Student: A loop on this target, a YlxR domain-containing protein from Corynebacterium, presents an aspartate just ahead of a proline, a serine and another aspartate. How does our nanobody meet it?

The target sequence is: MNQMSDSAVSTADQSPASEEPIRTCIATKTRKPQSQLLRIVLDPSDRSTLVADPRRRAAGRGAWITPTLDALELALKRHAFQRALKVSTPVDAGHVRKYLEAITAPRPDR

The starting nanobody is: QVQLVESGGGLVQAEGSLRLSCLVSGDLLSDNTMGWYRQAPGKQREFVARINSKGGTAYADSVRGRFTISKDNSKKTLYLQMGSLQPEDTAVYYCRLPGVDGYWGQGTQVTVSS

Backbone model:
Amino acid sequence: MNQMSDSAVSTADQSPASEEPIRTCIATKTRKPQSQLLRIVLDPSDRSTLVADPRRRAAGRGAWITPTLDALELALKRHAFQRALKVSTPVDAGHVRKYLEAITAPRPDR
Amino acid sequence: QVQLVESGGGLVQAEGSLRLSCLVSGDLLSDNTMGWYRQAPGKQREFVARINSKGGTAYADSVRGRFTISKDNSKKTLYLQMGSLQPEDTAVYYCRLPGVDGYWGQGTQVTVSS
Repeated sequence: MNQMSDSAVSTADQSPASEEPIRTCIATKTRKPQSQLLRIVLDPSDRSTLVADPRRRAAGRGAWITPTLDALELALKRHAFQRALKVSTPVDAGHVRKYLEAITAPRPDR
Repeated sequence: QVQLVESGGGLVQAEGSLRLSCLVSGDLLSDNTMGWYRQAPGKQREFVARINSKGGTAYADSVRGRFTISKDNSKKTLYLQMGSLQPEDTAVYYCRLPGVDGYWGQGTQVTVSS
């Protein structure tokens, strides 16, 4: 009995791609809306330091990961940041690790 | 609010030493990677040294063996001990908290006379 509203029901939810870009997590190779991923860039003044860009404000090349410590460590183990950010030197992930620890902390009552 | 305040610069003879300090607001020093950068007249800022929250360090090749980065979390102070200074080390030295925009101190002038 959704005939009078079938256009509102059947067609209203068909455009998820028009709402936000889809990105590939460099750690797991999974595709997700960018709101479910963390953008990571190189610090503009120290191109060996990874920095989290959760508000997506940094200019230039970025990499996208699932925002978990496991995804970070997998990306580091596979040198995925070097490939995605086009650098050949080792990278320092300490700043990103601290960010991820902060957003995955235990319940707020801690 | 982030505040970074450098001090300790000055005029020194070649082969001399200086220690720069950067006072860092809040718990930012203990929680973050921090670094020293420098800018000679007419040149872009360049990396000098970095210390991460776990105490690991890295240095530009031009200063390795002569400069030592360190920190004292209880004094909220980042240090750069500079030895065997040469005229090429003349620059304004900045401390920096990394980030998309990052944060810079005001800088402190180091001048090495020959």

Tutor: Numbering each chain sequentially, that is target Asp43. It forms a salt bridge with binder Arg96 and a hydrogen bond with the backbone of binder Gly99, both in CDR3. All structures and binding outcomes here are computational estimates, and none has been measured.

Student: Each round edits the current lead. What happens with isoleucine in place of binder Gly99?

Tutor: Computed binding goes down. Glycine's backbone bonds to target Asp43, whereas the variant has no reliable pose. A branched side chain may crowd the loop or restrict its shape.

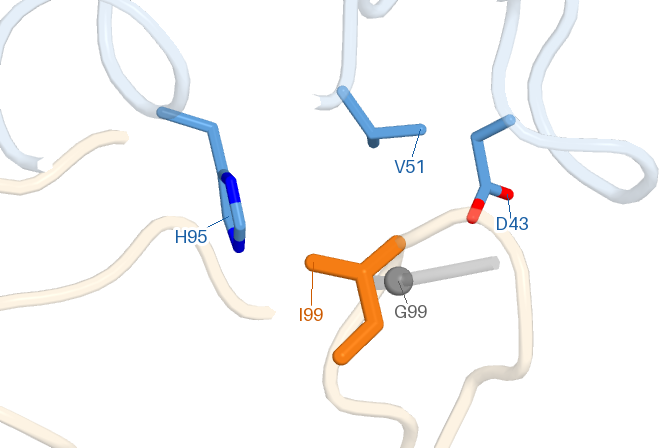
Isoleucine in place of Gly99, overlaid on the earlier pose near Asp43, Val51 and His95, with the old side chain gray, the new orange and target residues blue. The close-ups each come from a single predicted structure, whose polar contacts are dashed; some don't hold up in repeat predictions, and the text doesn't count them.

Student: What about serine in place of Asn32, in CDR1?

Tutor: Predicted affinity increases, and the edit is kept. Asparagine grazes target His95 and serine grazes target Lys98, so the contacts leave the gain unexplained.

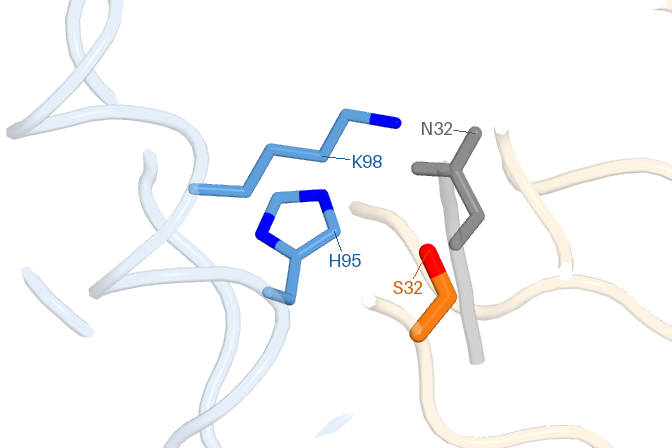
Serine in place of Asn32, near target His95 and Lys98.

Student: And alanine in place of both Arg50 in CDR2 and Pro98 in CDR3?

Tutor: The modelled interface deteriorates sharply. In the lead, Arg50 pairs with target Asp46 and Pro98 rests on target Thr49. The variant's placement is uncertain, and this round cannot separate the two edits.

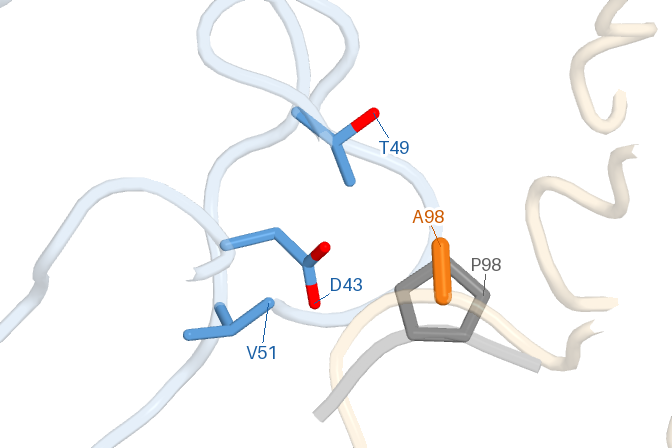
Alanine in place of Pro98, overlaid on the earlier pose near target Asp43, Thr49 and Val51.

Student: How does serine in place of binder Gly99 fare?

Tutor: It comes out far behind in the prediction, with no dependable pose to show the backbone bond to target Asp43. Serine is small, so bulk alone seems a poor explanation.

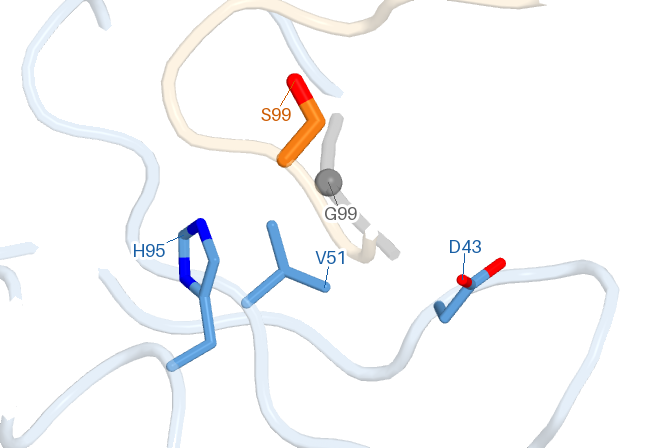
Serine in place of Gly99, near target Asp43, Val51 and His95.

Student: And asparagine in place of that glycine?

Tutor: It is predicted to be harmful, and the pose is again uncertain. Glycine can adopt backbone angles that strain other residues, which may be how it reaches target Asp43.

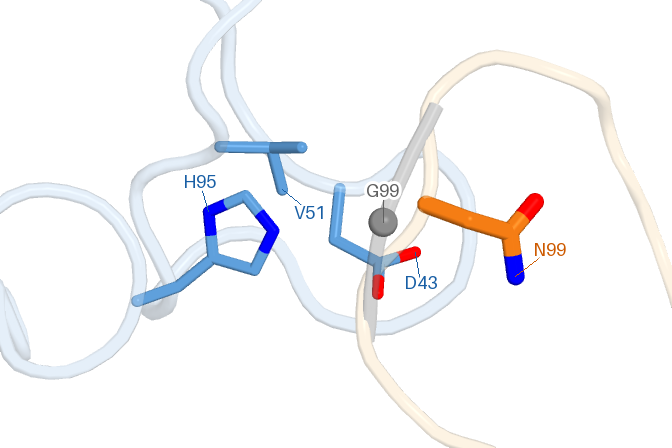
Asparagine in place of Gly99, near target Asp43, Val51 and His95.

Student: What about arginine in place of Asn52 in CDR2, with threonine in place of binder Arg96?

Tutor: Computed binding goes down steeply. The lead's Asn52 lies against target Asp92, while Arg96 bridges to target Asp43 and leans on Ser45. No trustworthy pose emerges, and either edit could be responsible.

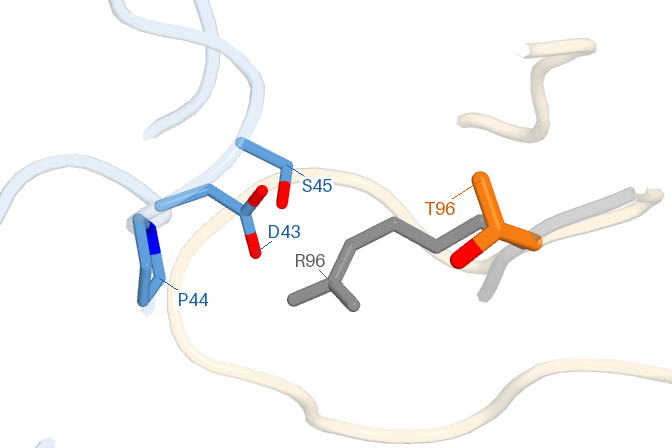
Threonine in place of Arg96, overlaid on the earlier pose near target Asp43, Pro44 and Ser45.

Student: What does alanine in place of binder Pro98 do alone?

Tutor: The modelled interface improves, so the edit carries forward. Proline packs against target Thr49, whereas alanine only brushes Asp43, Thr49, Val51 and His95. Binder Thr33 now contacts and hydrogen-bonds to Thr49, perhaps because the loops settle differently. This suggests that losing Arg50 drove the earlier double alanine result.

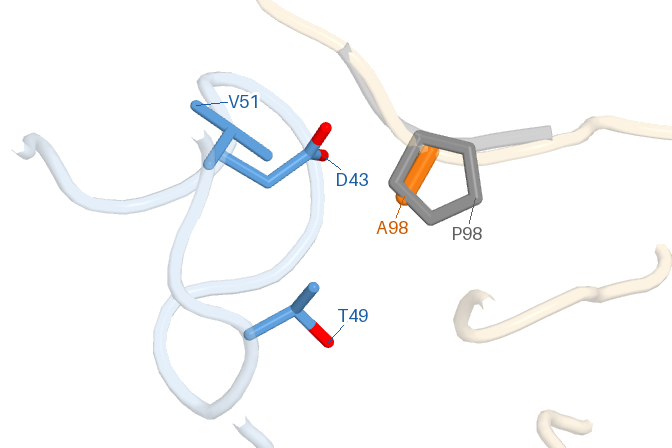
Alanine in place of Pro98, near target Asp43, Thr49 and Val51.

Student: And serine in place of Asp31, in CDR1?

Tutor: Predicted affinity decreases greatly. Serine still touches target Lys98 but cannot make aspartate's salt bridge, so the negative charge appears to matter.

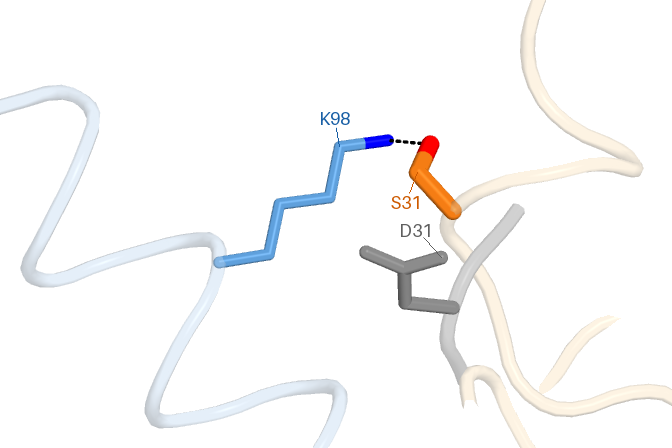
Serine in place of Asp31, beside target Lys98.

Student: What about asparagine in place of Val100, in CDR3?

Tutor: It comes out well behind in the prediction, without a reliable pose. Valine nestles against target Asp53 and Ala58. A polar amide probably suits that spot poorly, since burying it requires hydrogen-bond partners.

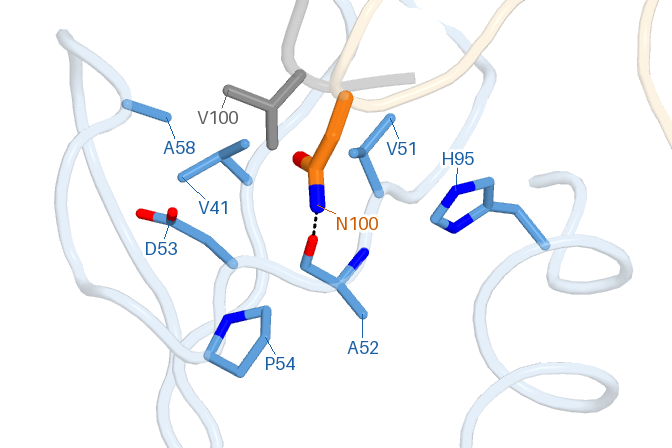
Asparagine in place of Val100, near target Val41, Val51, Asp53 and Ala58.

Student: How about tyrosine in place of Lys54, in CDR2?

Tutor: Computed binding goes up, giving a new lead. Lysine hardly reaches target Asp92. Tyrosine lies against Gly94, Arg97 and Glu101 on a target helix, and hydrogen-bonds to Glu101 and the backbone of Lys98. A broad ring with a polar tip plausibly suits this surface.

Elsewhere, binder Arg50 gains a hydrogen bond to target Thr49 and a salt bridge to Asp92, and binder Asn52 also bonds to Asp92. Binder Thr33 loses its Thr49 contacts, and framework Tyr37 loses its bond to the backbone of target Ser45.

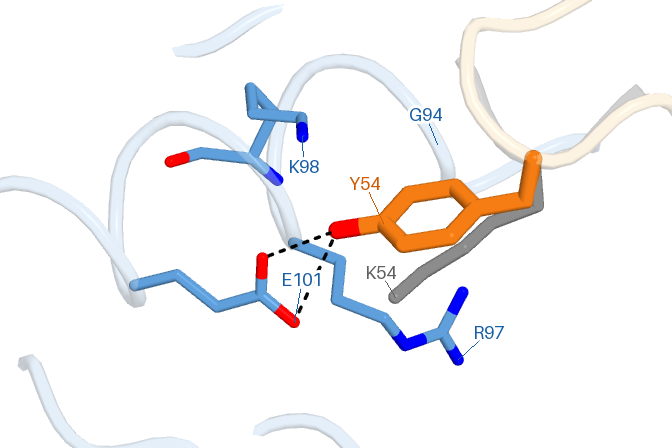
Tyrosine in place of Lys54, with the old binder overlaid on the new pose near target Gly94, Arg97, Lys98 and Glu101.

Student: And serine in place of binder Arg96?

Tutor: The modelled interface deteriorates severely, leaving the pose uncertain. Serine has neither the charge to pair with target Asp43 nor arginine's reach along Ser45, which likely explains it.

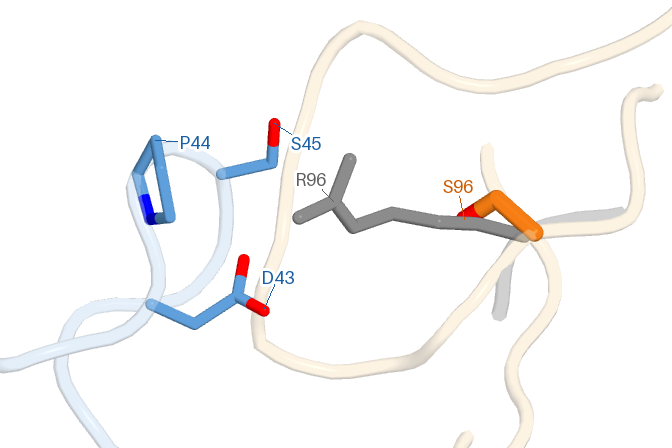
Serine in place of Arg96, overlaid on the earlier pose near target Asp43, Pro44 and Ser45.

Student: What about tyrosine in place of Asp101, in CDR3?

Tutor: It is predicted to be harmless but no real gain, so the lead stays. A salt bridge to target Arg57 gives way to faint contact with Pro44 and Arg57. Evidently, not every charge pair counts equally.

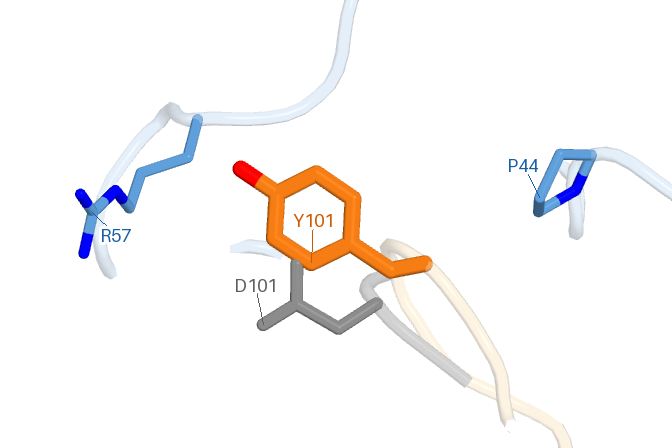
Tyrosine in place of Asp101, near target Pro44 and Arg57.

Student: And glutamate in place of binder Tyr54?

Tutor: Predicted affinity decreases sharply. Glutamate bridges to target Arg97, but the ring's packing and both hydrogen bonds disappear. Binder Asn52 also leaves target Gly94, while binder Arg50 gains packing against Asp46. One new charge pair apparently cannot replace the tyrosine's broad fit.

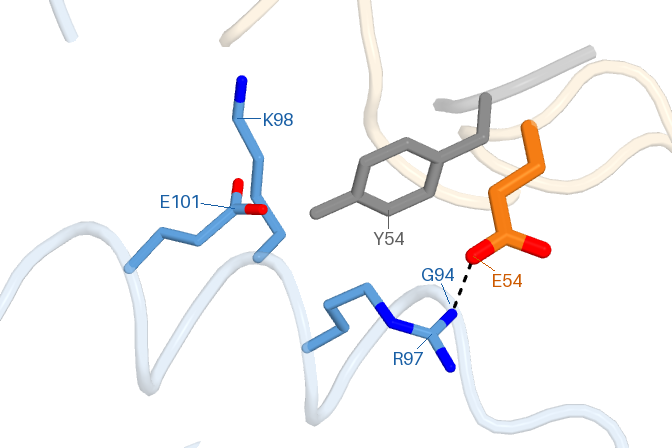
Glutamate in place of Tyr54, near target Gly94, Arg97, Lys98 and Glu101.

Student: How does glutamine in place of Ser53, in CDR2, fare?

Tutor: Computed binding goes down. Serine skims target Gly94 and Lys98, while glutamine presses against Lys98. That added contact does not explain the loss.

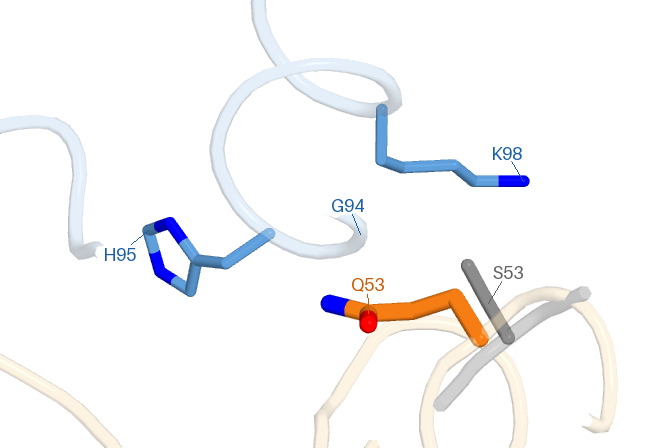
Glutamine in place of Ser53, near target Gly94, His95 and Lys98.

Student: What about asparagine in place of binder Arg96?

Tutor: It is predicted to be very harmful, with no settled pose. A short, neutral amide seems unable to stand in for arginine's salt bridge to target Asp43 and contact with Ser45.

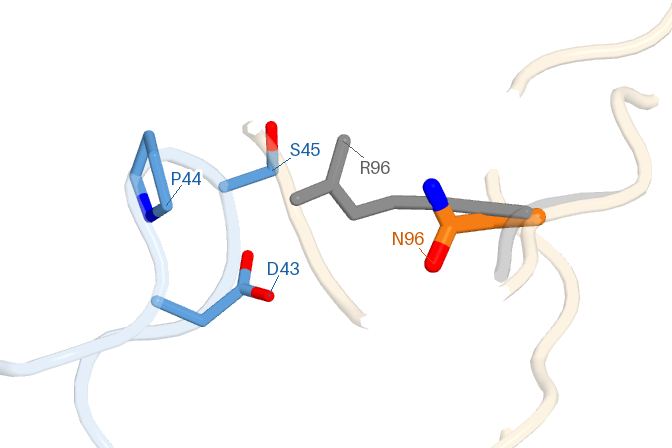
Asparagine in place of Arg96, overlaid on the earlier pose near target Asp43, Pro44 and Ser45.

Student: And threonine in place of binder Asp31, with glutamate in place of Gly99?

Tutor: The pair comes out far behind in the prediction and cannot be placed reliably. Asp31 only grazes target Lys98 in this model of the lead, while Gly99 bonds to target Asp43. Glutamate might repel that aspartate, but neither edit is isolated.

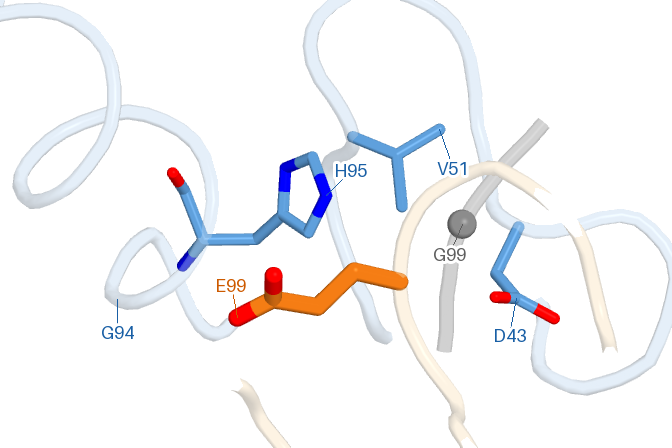
Glutamate in place of Gly99, overlaid on the earlier pose near target Asp43, Val51, Gly94 and His95.

Student: What about isoleucine in place of Thr57 in CDR2, with leucine in place of binder Val100?

Tutor: Predicted affinity increases, and both edits are kept. Binder position 57 makes no steady contact either way. Leucine retains valine's contacts with target Asp53 and Ala58 and adds Val51. Binder Tyr37 also shifts from target Ser45 to Asp46, which it touches and hydrogen-bonds to. Fuller hydrophobic packing is a plausible cause, though neither edit can claim the credit alone.

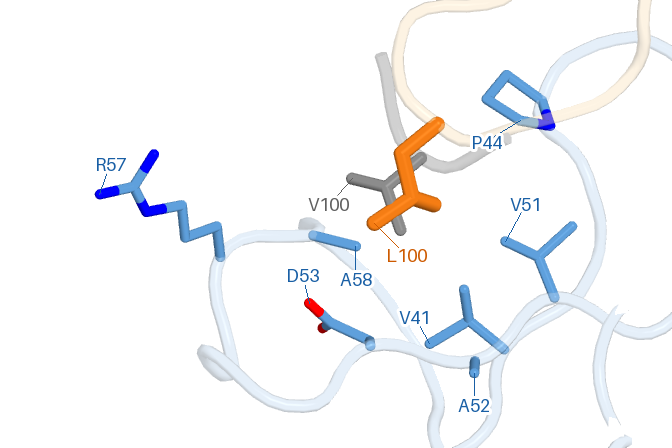
Leucine in place of Val100, near target Val41, Val51, Asp53 and Ala58.

Student: And glutamine in place of binder Asp31, with leucine in place of Arg96?

Tutor: Computed binding goes down a long way, and the pose is uncertain. The edits remove the charges that pair with target Lys98 and Asp43, respectively. Their individual shares are unknown.

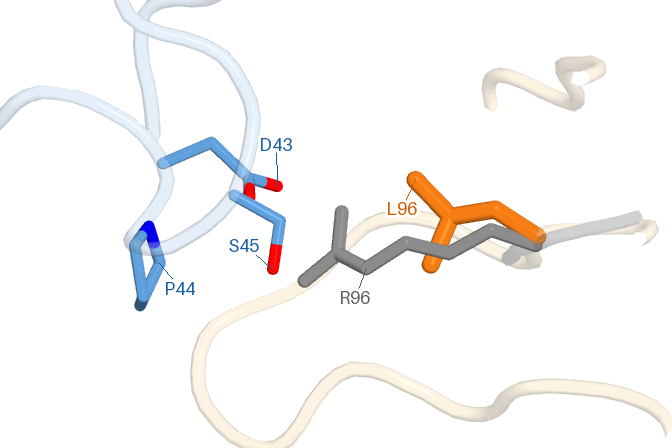
Leucine in place of Arg96, overlaid on the earlier pose near target Asp43, Pro44 and Ser45.

Student: Which design is best overall?

Tutor: The one carrying Ser32, Tyr54, Ile57, Ala98 and Leu100. It comes out far ahead of the start in the prediction, with a confidently modelled interface.

Its sequence is: QVQLVESGGGLVQAEGSLRLSCLVSGDLLSDSTMGWYRQAPGKQREFVARINSYGGIAYADSVRGRFTISKDNSKKTLYLQMGSLQPEDTAVYYCRLAGLDGYWGQGTQVTVSS

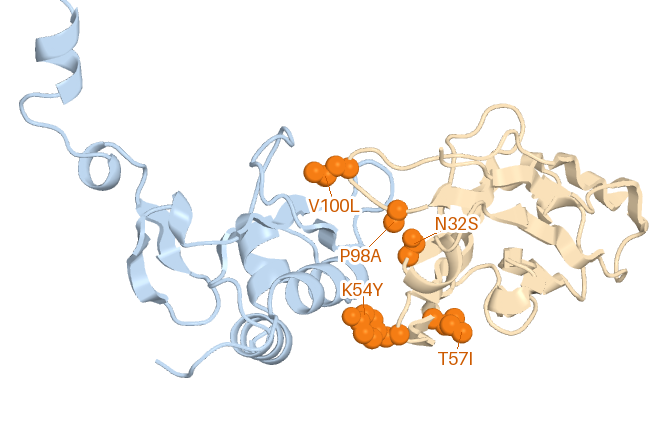
The final complex, with the target pale blue, the binder pale orange and side chains that differ from the start as orange spheres.

Student: So what does this target want from a binder?

Tutor: The predictions favor well-placed charges: binder Arg96 facing target Asp43, Arg50 facing target Asp46 and Asp92, and Asp31 facing target Lys98. They favor tyrosine at binder position 54 against the helix, glycine at 99 for the backbone bond to Asp43, and alanine over proline at 98. Position 100 suits a hydrophobic side chain near target Val51 and Ala58. Binder Tyr37, Asn52 and Trp104 support these contacts at target Asp46, Asp92 and Ser45, respectively.

They argue against neutralizing those three binder charges, adding a side chain at 99, or putting glutamine at 53, glutamate at 54 or asparagine at 100.